# Fitting an antibody to a charged patch on an Asn​C/Lrp domain

A surface rich in glutamate and lysine is a difficult place to bind. Its charges are already well solvated, so an antibody must repay the cost of displacing water with well-placed polar partners and close packing. The target here, the AsnC/Lrp ligand-binding domain-containing transcription regulator from Candidatus Methanosuratincola, presents such a surface across helices, strands and loops.

Target sequence: MIAFIMINTSAGAEEEVFNQLYKMEGVLEAHLVYGVYDILVKAEIEETKDKEKEDVVGRIRQIKKVQSTMTLVVLKSH

Starting antibody Fv: VH: EVKLVESEGGLVQPGSSMKFSCTASGFTFRDHNMAWVRQVPGKGLEWVANIYAKSERTDYLDSLKSRFIISRDNAKNILYLQMSSLKSEDTATYYCARITDDLYFAYWGQGTTLTVSS VL: DIVMTQSQKFMSTSVGDRVSVTCKASQNIYEFLAWYQQKPGQSPKALIYSASNRASGVPDRFTGSGSGTDFTLTINNVQSEDLAYFCQQDFGTTITFGGGTKLEIK

Backbone model:
């Protein structure tokens, strides 16, 4: 299933975190944005029982200069 | 046991095409970013291309993007490199590799040698 | 492209020595640097990622340090099988490697 993750970084770290995020496994798109958040990520979230690694939201939160995230799980697309 | 095995290399003439495959085992192939890296005799290591697990993006060394195509078959656990309009400078050992979220090549195949010569 | 320079192509050393291999980036790459070892006839082996973290199974005689543009791989207790070392960055849109440093064991 698809989620959008809004990310705030430490001051001045936006490009550094962005360059890591768009290369991350499970990330479909990454965008540097203006506004309340610094980065918008579109990601695929797998609900398999037999995962060998953390889901993408957890891995984003482990990035040192990521200060906060907000996850919006897609209910319907058109 | 992560295992990456490249297909057999070869000797080809300039202007030819060649396709390498890499069979992956010991991990959930569809969940991982994959890459090709080549080692040019006398010049060292050169990154060729990345393919992402979930994104439809592919990234290439700029000088190669018009001639090389990276692709994957997640049902068969195979990574591919299609090479066209081959030049003598493409002579190298080609490695299949798994790249991690820590942005390094954690696993490498044994390598396969392409020679482009008249 | 971000150029990775290993200024010494060859370094003479002896078994048991402490050796430092250097790598310089043409721009700030923060900590997005890895080190590899390669023995003759073998594929590269990851030693260090994120500038200072040892990859799994790598002995603690290998240590990485530095950030920004200047990076060092320190090899303690050099052994006869220690041969070639490459740095690699993945900060930009392309991945680049240093030219490599070969140890010449005397």
């Amino acid at each position: 299933m698809i989620a959008f993750i809004m990310i705030n970084t430490s001051a001045g770290a936006e490009e550094e975190v962005f360059n890591q995020l768009y290369k991350m496994e499970g990330v479909l798109e990454a965008h540097l944005v203006y506004g309340v958040y610094d980065i918008l990520v579109k990601a695929e979230i797998e609900e398999t029982k037999d995962k060998e690694k953390e889901d993408v939201v957890g891995r984003i939160r482990q990035i040192k200069k990521v200060q906060s995230t907000m996850t919006l799980v897609v209910l319907k697309s058109h | 046991e992560v295992k990456l095995v490249e297909s057999e290399g070869g000797l080809v003439q300039p202007g030819s095409s060649m396709k390498f495959s890499c069979t992956a085992s010991g991990f959930t192939f569809r969940d991982h970013n994959m890459a090709w890296v080549r080692q040019v005799p006398g010049k060292g290591l050169e990154w060729v291309a990345n393919i992402y697990a979930k994104s439809e993006r592919t990234d290439y060394l700029d000088s190669l993007k018009s001639r090389f195509i990276i692709s994957r078959d997640n049902a068969k656990n195979i990574l591919y490199l299609q090479m066209s309009s081959l030049k003598s400078e493409d002579t190298a050992t080609y490695y299949c590799a798994r790249i991690t979220d820590d942005l390094y090549f954690a696993y490498w195949g044994q390598g396969t040698t392409l020679t482009v010569s008249s | 492209d971000i150029v990775m320079t290993q200024s010494q192509k060859f370094m003479s050393t002896s078994v048991g020595d402490r050796v430092s291999v250097t790598c310089k980036a043409s721009q700030n790459i923060y900590e997005f640097l890895a080190w590899y070892q390669q023995k003759p006839g073998q594929s590269p082996k990851a030693l260090i990622y994120s500038a200072s973290n040892r990859a799994s199974g790598v002995p603690d005689r290998f240590t990485g340090s530095g950030s920004g543009t200047d990076f060092t791989l320190t090899i303690n207790n050099v052994q006869s099988e220690d041969l070639a070392y490459f740095c690699q960055q993945d900060f930009g849109t392309t991945i680049t490697f240093g030219g490599g440093t070969k140890l010449e064991i005397k």

Residues are numbered sequentially along each chain, not by an antibody numbering scheme. All structures and binding outcomes here are computed predictions, with no experimental measurement behind them. Each design is built on, and compared with, the best one so far, called the template.

## Design 1: heavy Y52I

Heavy Tyr52, in CDR-H2, lies against target Lys23. With isoleucine there, predicted affinity rises, and this design becomes the template.

Ile52 keeps the lysine contact, while target Glu25 trades heavy His32 and Asn33 for heavy Ala53 and Lys54. The gain may come from this resettling, though the contacts give no clear cause.

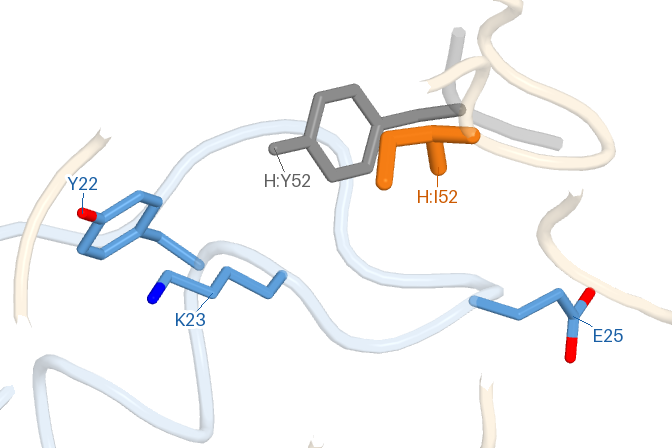
Heavy Y52I near target Tyr22, Lys23 and Glu25, with the old side chain gray, the new one orange and target residues blue. Dashes in these pictures mark polar contacts in a single prediction; the text follows the consensus of the predictions, so the two can differ.

## Design 2: light G92E

The backbone of light Gly92, in CDR-L3, hydrogen-bonds to target Asn19, Tyr22 and Lys23. Glutamate is computed to be strongly unfavorable, so the template stays.

No reliable binding geometry emerges. A backbone this close to the target probably leaves little room for a side chain, even one whose charge complements lysine.

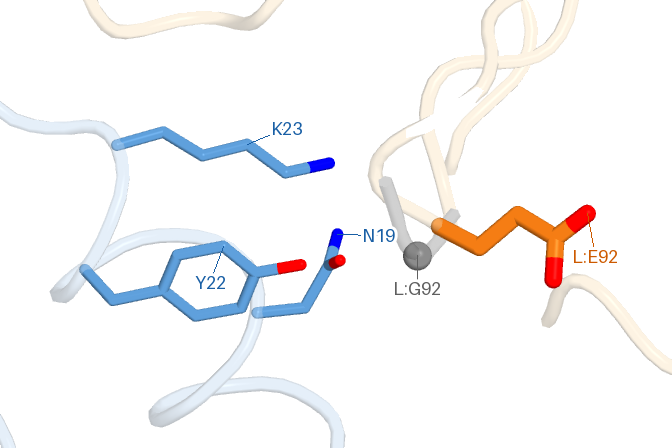
Light G92E, laid onto the earlier design's pose, with target Asn19, Tyr22 and Lys23.

## Design 3: heavy K54Y, light I29V and light G92N

Heavy Lys54 forms salt bridges with target Glu25 and Glu46, light Ile29 makes no lasting contact, and light Gly92 bonds to the target helix. Mutating all three sharply reduces predicted binding, and the design is dropped.

Tyr54 rests on target Glu25 and Gly26 but cannot form salt bridges, Val29 stays out of contact, and Asn92 keeps only the bond to target Lys23. Either polar loss could be responsible.

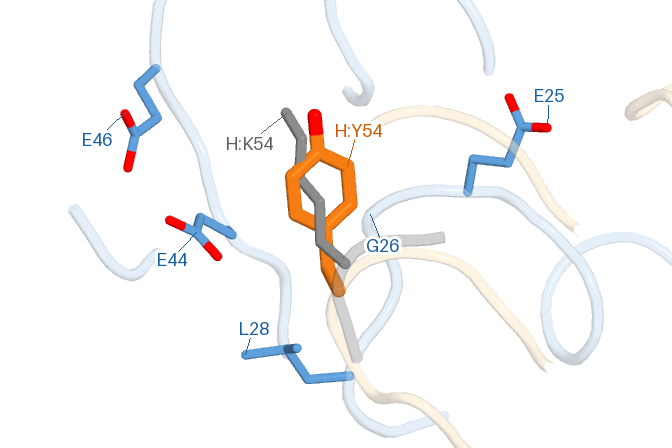
Heavy K54Y with target Glu25, Gly26, Leu28, Glu44 and Glu46.

## Design 4: heavy D101L

Heavy Asp101, in CDR-H3, pairs with target Arg59, touches Met24 and bonds to Gln20 through its backbone. With leucine, predicted affinity falls steeply, leaving the template in place.

The complex can no longer be modelled with confidence. Leucine removes the counter-charge and may push nonpolar bulk into a polar space.

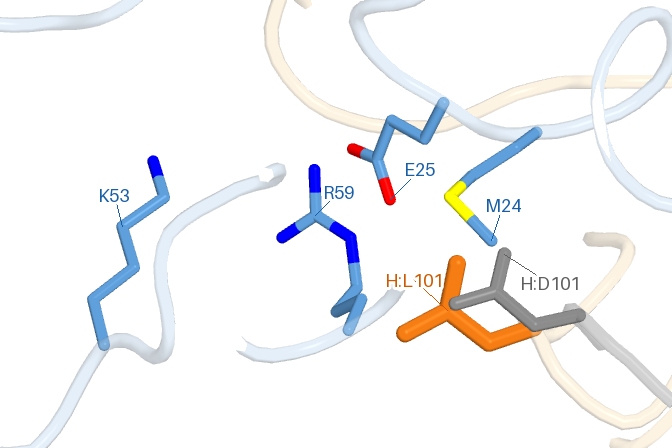
Heavy D101L with target Met24, Glu25, Lys53 and Arg59.

## Design 5: heavy H32R, I52Y and D101G

Heavy His32 hydrogen-bonds to target Glu52, heavy Ile52 meets target Lys23, and heavy Asp101 pairs with target Arg59. After all three mutations, predicted binding is essentially unchanged, and the template is kept.

Arg32 forms a salt bridge with target Glu25, Tyr52 retains the lysine contact, and Gly101 disengages. Gains and losses may cancel. In this setting Asp101 is dispensable, which suggests that leucine's bulk was part of its problem.

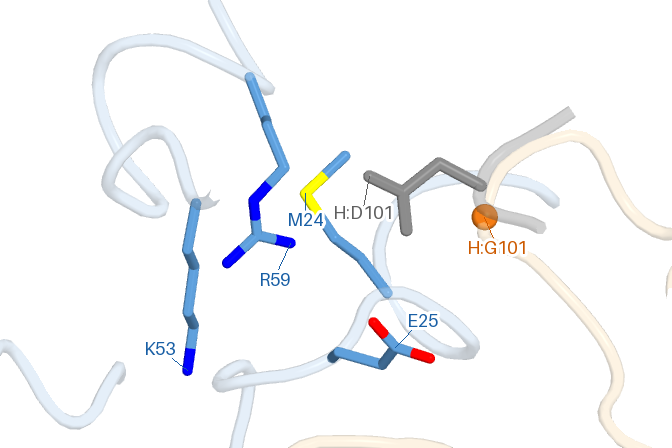
Heavy D101G with target Met24, Glu25, Lys53 and Arg59.

## Design 6: heavy I52V

Heavy Ile52 contacts target Lys23, and valine shortens it by one carbon. The mutation is computed to be highly unfavorable and is discarded.

No dependable pose is found. Since isoleucine and tyrosine both reach the lysine, valine may simply be too short.

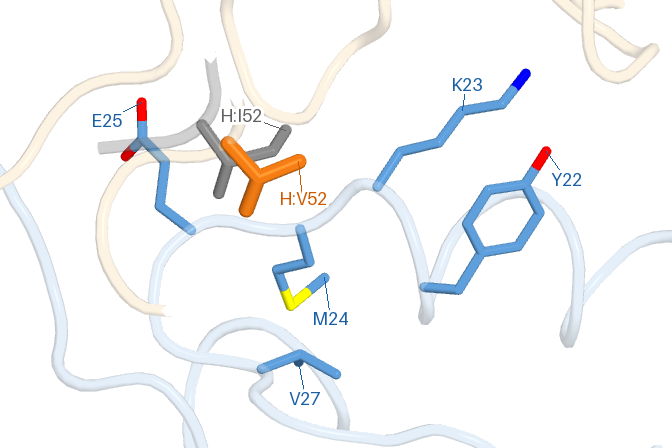
Heavy I52V with target Tyr22, Lys23, Met24, Glu25 and Val27.

## Design 7: light Y30L

Light Tyr30, in CDR-L1, rests against target Glu16. Leucine brings a large fall in predicted affinity and is not kept.

The antibody's placement becomes uncertain. A flat ring may cover the glutamate's carbon chain in a way that branched leucine cannot.

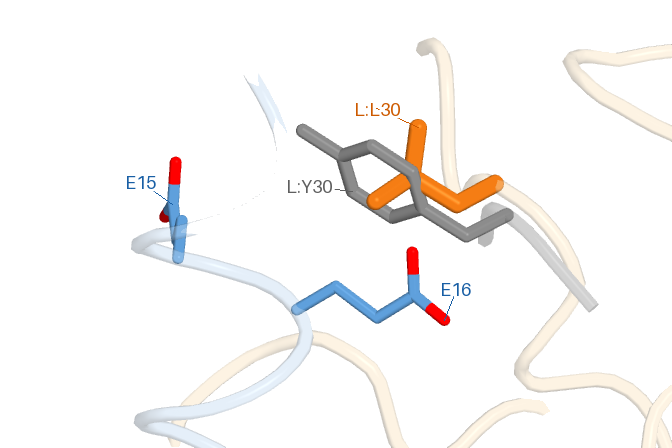
Light Y30L with target Glu15 and Glu16.

## Design 8: light T93V

Light Thr93 only grazes target Tyr22, and valine swaps its hydroxyl for a methyl group. Predicted binding is greatly reduced, so threonine stays.

The model yields no trustworthy complex, which so faint a contact does not explain. The hydroxyl might help shape CDR-L3.

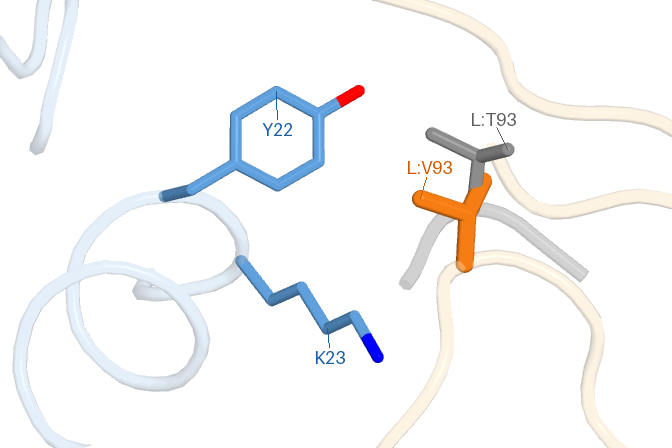
Light T93V with target Tyr22 and Lys23.

## Design 9: heavy R57I, heavy L103M and light G92A

Heavy Arg57 hydrogen-bonds to the backbone of target Tyr22, heavy Leu103 flanks target Lys23, and light Gly92 bonds to both and to target Asn19. Together, the mutations are computed to be very unfavorable, and none is retained.

The binding mode is unresolved. Isoleucine cannot supply arginine's hydrogen bond, and alanine may crowd the helix, but their effects cannot be separated from methionine's.

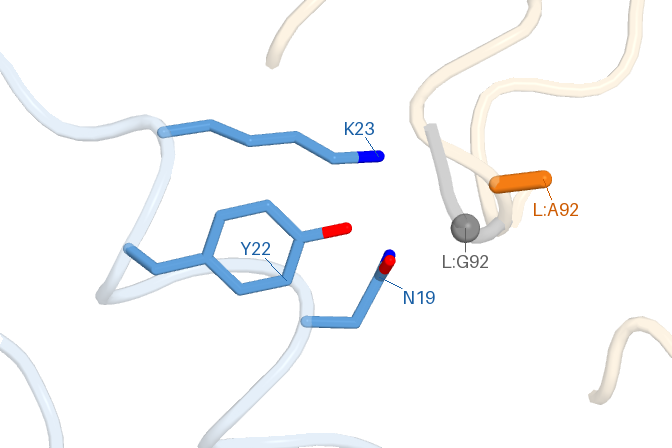
Light G92A, laid onto the earlier design's pose, with target Asn19, Tyr22 and Lys23.

## Design 10: light Y30F

Phenylalanine removes the hydroxyl from light Tyr30, the ring beside target Glu16. Predicted affinity holds about level, and the template keeps tyrosine.

Phe30 makes the same contact. Taken with the leucine result, this suggests that the ring matters and the hydroxyl adds little.

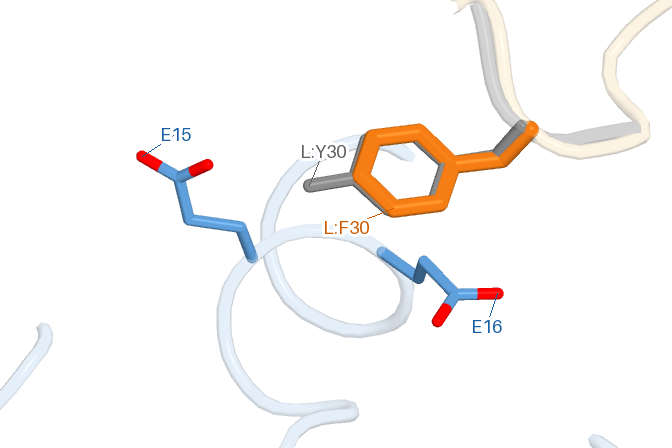
Light Y30F with target Glu15 and Glu16.

## Design 11: heavy T28W

Heavy Thr28, in CDR-H1, brushes target Lys49 and Glu52. Tryptophan is computed to be roughly neutral and is not adopted.

Trp28 settles against target Asp50, while heavy Ile52 loses touch with target Lys23. This edge of the site apparently has room for bulk but offers no net reward for it.

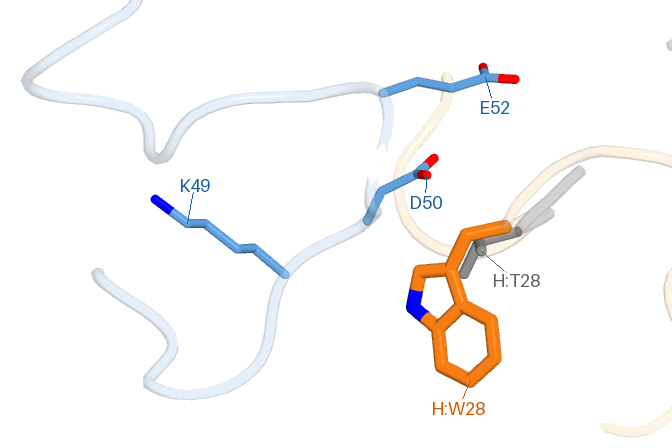
Heavy T28W with target Lys49, Asp50 and Glu52.

## Design 12: heavy H32R

Heavy His32, hydrogen-bonded to target Glu52, now becomes arginine with no accompanying mutation. Predicted binding is improved, making this the new template.

Arg32 forms a salt bridge with target Glu25 and lies along Lys53, despite their like charges. Heavy Asn33 regains its backbone bond to that glutamate, while heavy Lys54 lets go of it. A long, reliably positive side chain seems to suit this acidic loop. The result also suggests that the other mutations in design 5 together offset arginine's benefit.

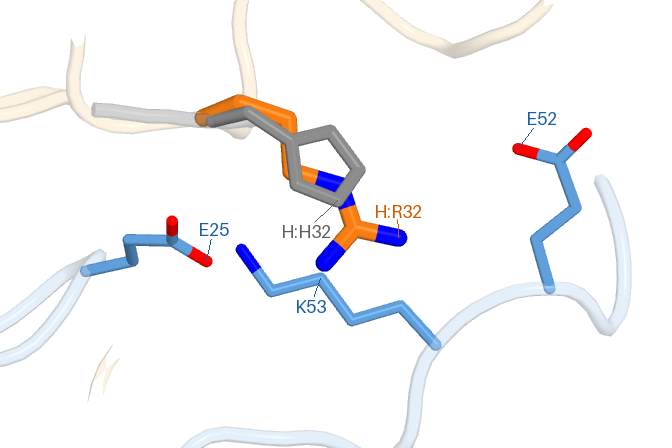
Heavy H32R with target Glu25, Glu52 and Lys53.

## Design 13: light F91L

Light Phe91, in CDR-L3, leans on target Asn19. Predicted affinity falls a long way with leucine, and phenylalanine remains.

No convincing pose is obtained. As at light position 30, leucine may be a poor stand-in for a flat ring against the helix.

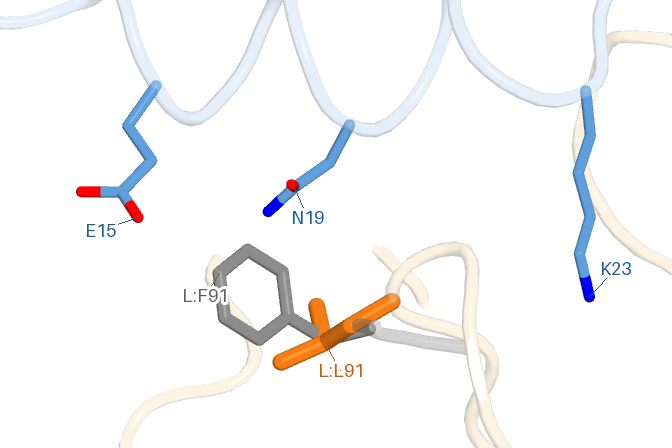
Light F91L with target Glu15, Asn19 and Lys23.

## Design 14: heavy I52D, R57Y and D101Y

Heavy Ile52 touches target Lys23, heavy Arg57 bonds to the backbone of target Tyr22, and heavy Asp101 engages target Gln20, Met24, Glu25 and Arg59. The triple mutation greatly reduces predicted binding and is set aside.

The model cannot place this antibody reliably. A shorter side chain at heavy 52 and a bulkier one at heavy 101 echo earlier losses, but no single cause is isolated.

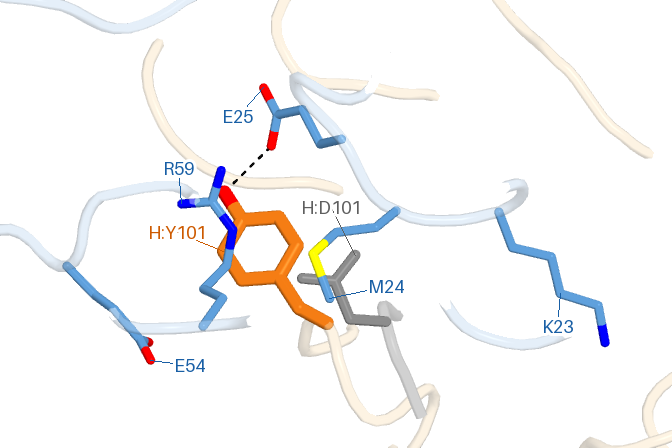
Heavy D101Y with target Lys23, Met24, Glu25, Glu54 and Arg59.

## Design 15: heavy N33R, S55E and D102S

Heavy Asn33 hydrogen-bonds to target Glu25 and the backbone of Lys23, heavy Ser55 touches target Leu28, and heavy Asp102 skims target Gln20. This combination is computed to be strongly unfavorable, so the template stands.

Arg33 loses those bonds and puts a positive charge beside target Lys23. Glu55 loses contact, Ser102 remains marginal, and heavy Arg32 no longer pairs with target Glu25. Repulsion and lost polar bonds plausibly contribute, though the mutations are not tested separately.

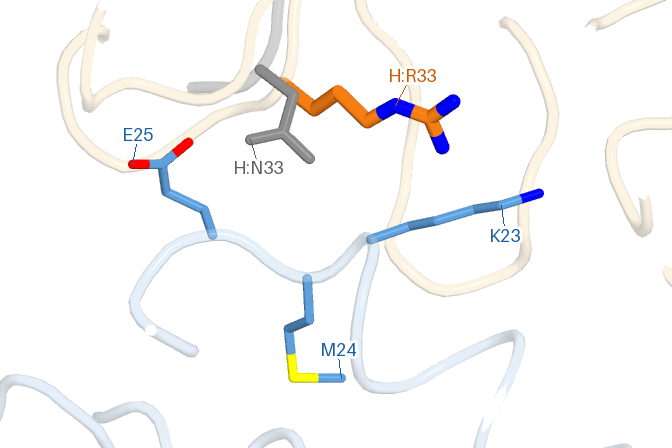
Heavy N33R with target Lys23, Met24 and Glu25.

## Design 16: heavy I52Y, heavy D102E and light E31D

Heavy Ile52 meets target Lys23, heavy Asp102 hardly reaches target Gln20, and light Glu31 has no persistent partner. With the three mutations, predicted affinity rises, and the design becomes the template.

Tyr52 keeps the lysine contact and Glu102 stays peripheral. Light Asp31 gains a salt bridge with target Lys64, although it also sits near target Glu16. That bridge may help, but no mutation can be credited alone. The benefit of isoleucine in design 1 may have depended on its surroundings.

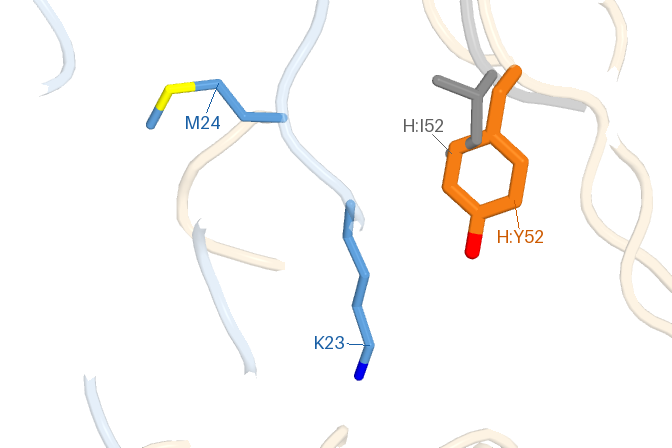
Heavy I52Y with target Lys23 and Met24.

## The resulting antibody

Design 16 is the best overall, with a confidently modelled interface and predicted binding far better than at the start. It carries heavy H32R, heavy D102E and light E31D, with heavy position 52 back at tyrosine.

Final antibody Fv: VH: EVKLVESEGGLVQPGSSMKFSCTASGFTFRDRNMAWVRQVPGKGLEWVANIYAKSERTDYLDSLKSRFIISRDNAKNILYLQMSSLKSEDTATYYCARITDELYFAYWGQGTTLTVSS VL: DIVMTQSQKFMSTSVGDRVSVTCKASQNIYDFLAWYQQKPGQSPKALIYSASNRASGVPDRFTGSGSGTDFTLTINNVQSEDLAYFCQQDFGTTITFGGGTKLEIK

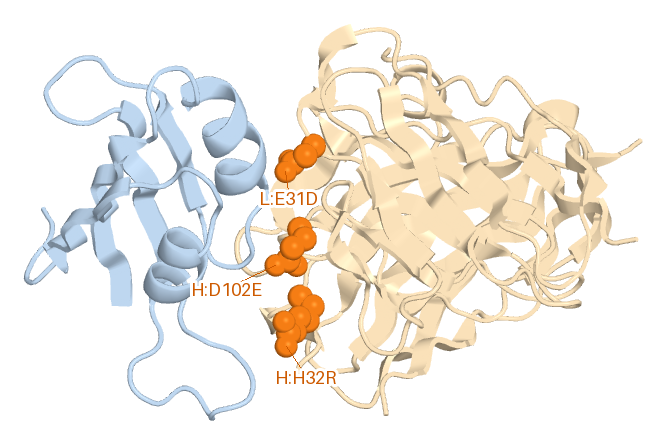
The final complex, with the target pale blue, the antibody pale orange and side chains that differ from the start as orange spheres.

## What this target wants from a binder

The predictions favor a close fit around target Lys23. Heavy Leu103 and a tyrosine or isoleucine at heavy 52 flank it, and light Asp90 supplies the counter-charge. Light Gly92 bonds to the helix through its backbone, while heavy Asn33 and Arg57 bond to the target's backbone. Along the same helix, target Glu16 and Asn19 are best met by aromatic rings at light 30 and 91.

Around this core, the predictions favor matched charges: arginine at heavy 32 for target Glu25 and Glu52 and, less certainly, heavy Lys54 for target Glu46, heavy Asp101 for target Arg59, and light Asp31 for target Lys64.

They argue against a side chain at light 92, leucine in place of either ring, valine at heavy 52 or light 93, nonpolar bulk at heavy 101 and, tentatively, a positive charge at heavy 33. Even conservative mutations can carry a large predicted cost on this surface.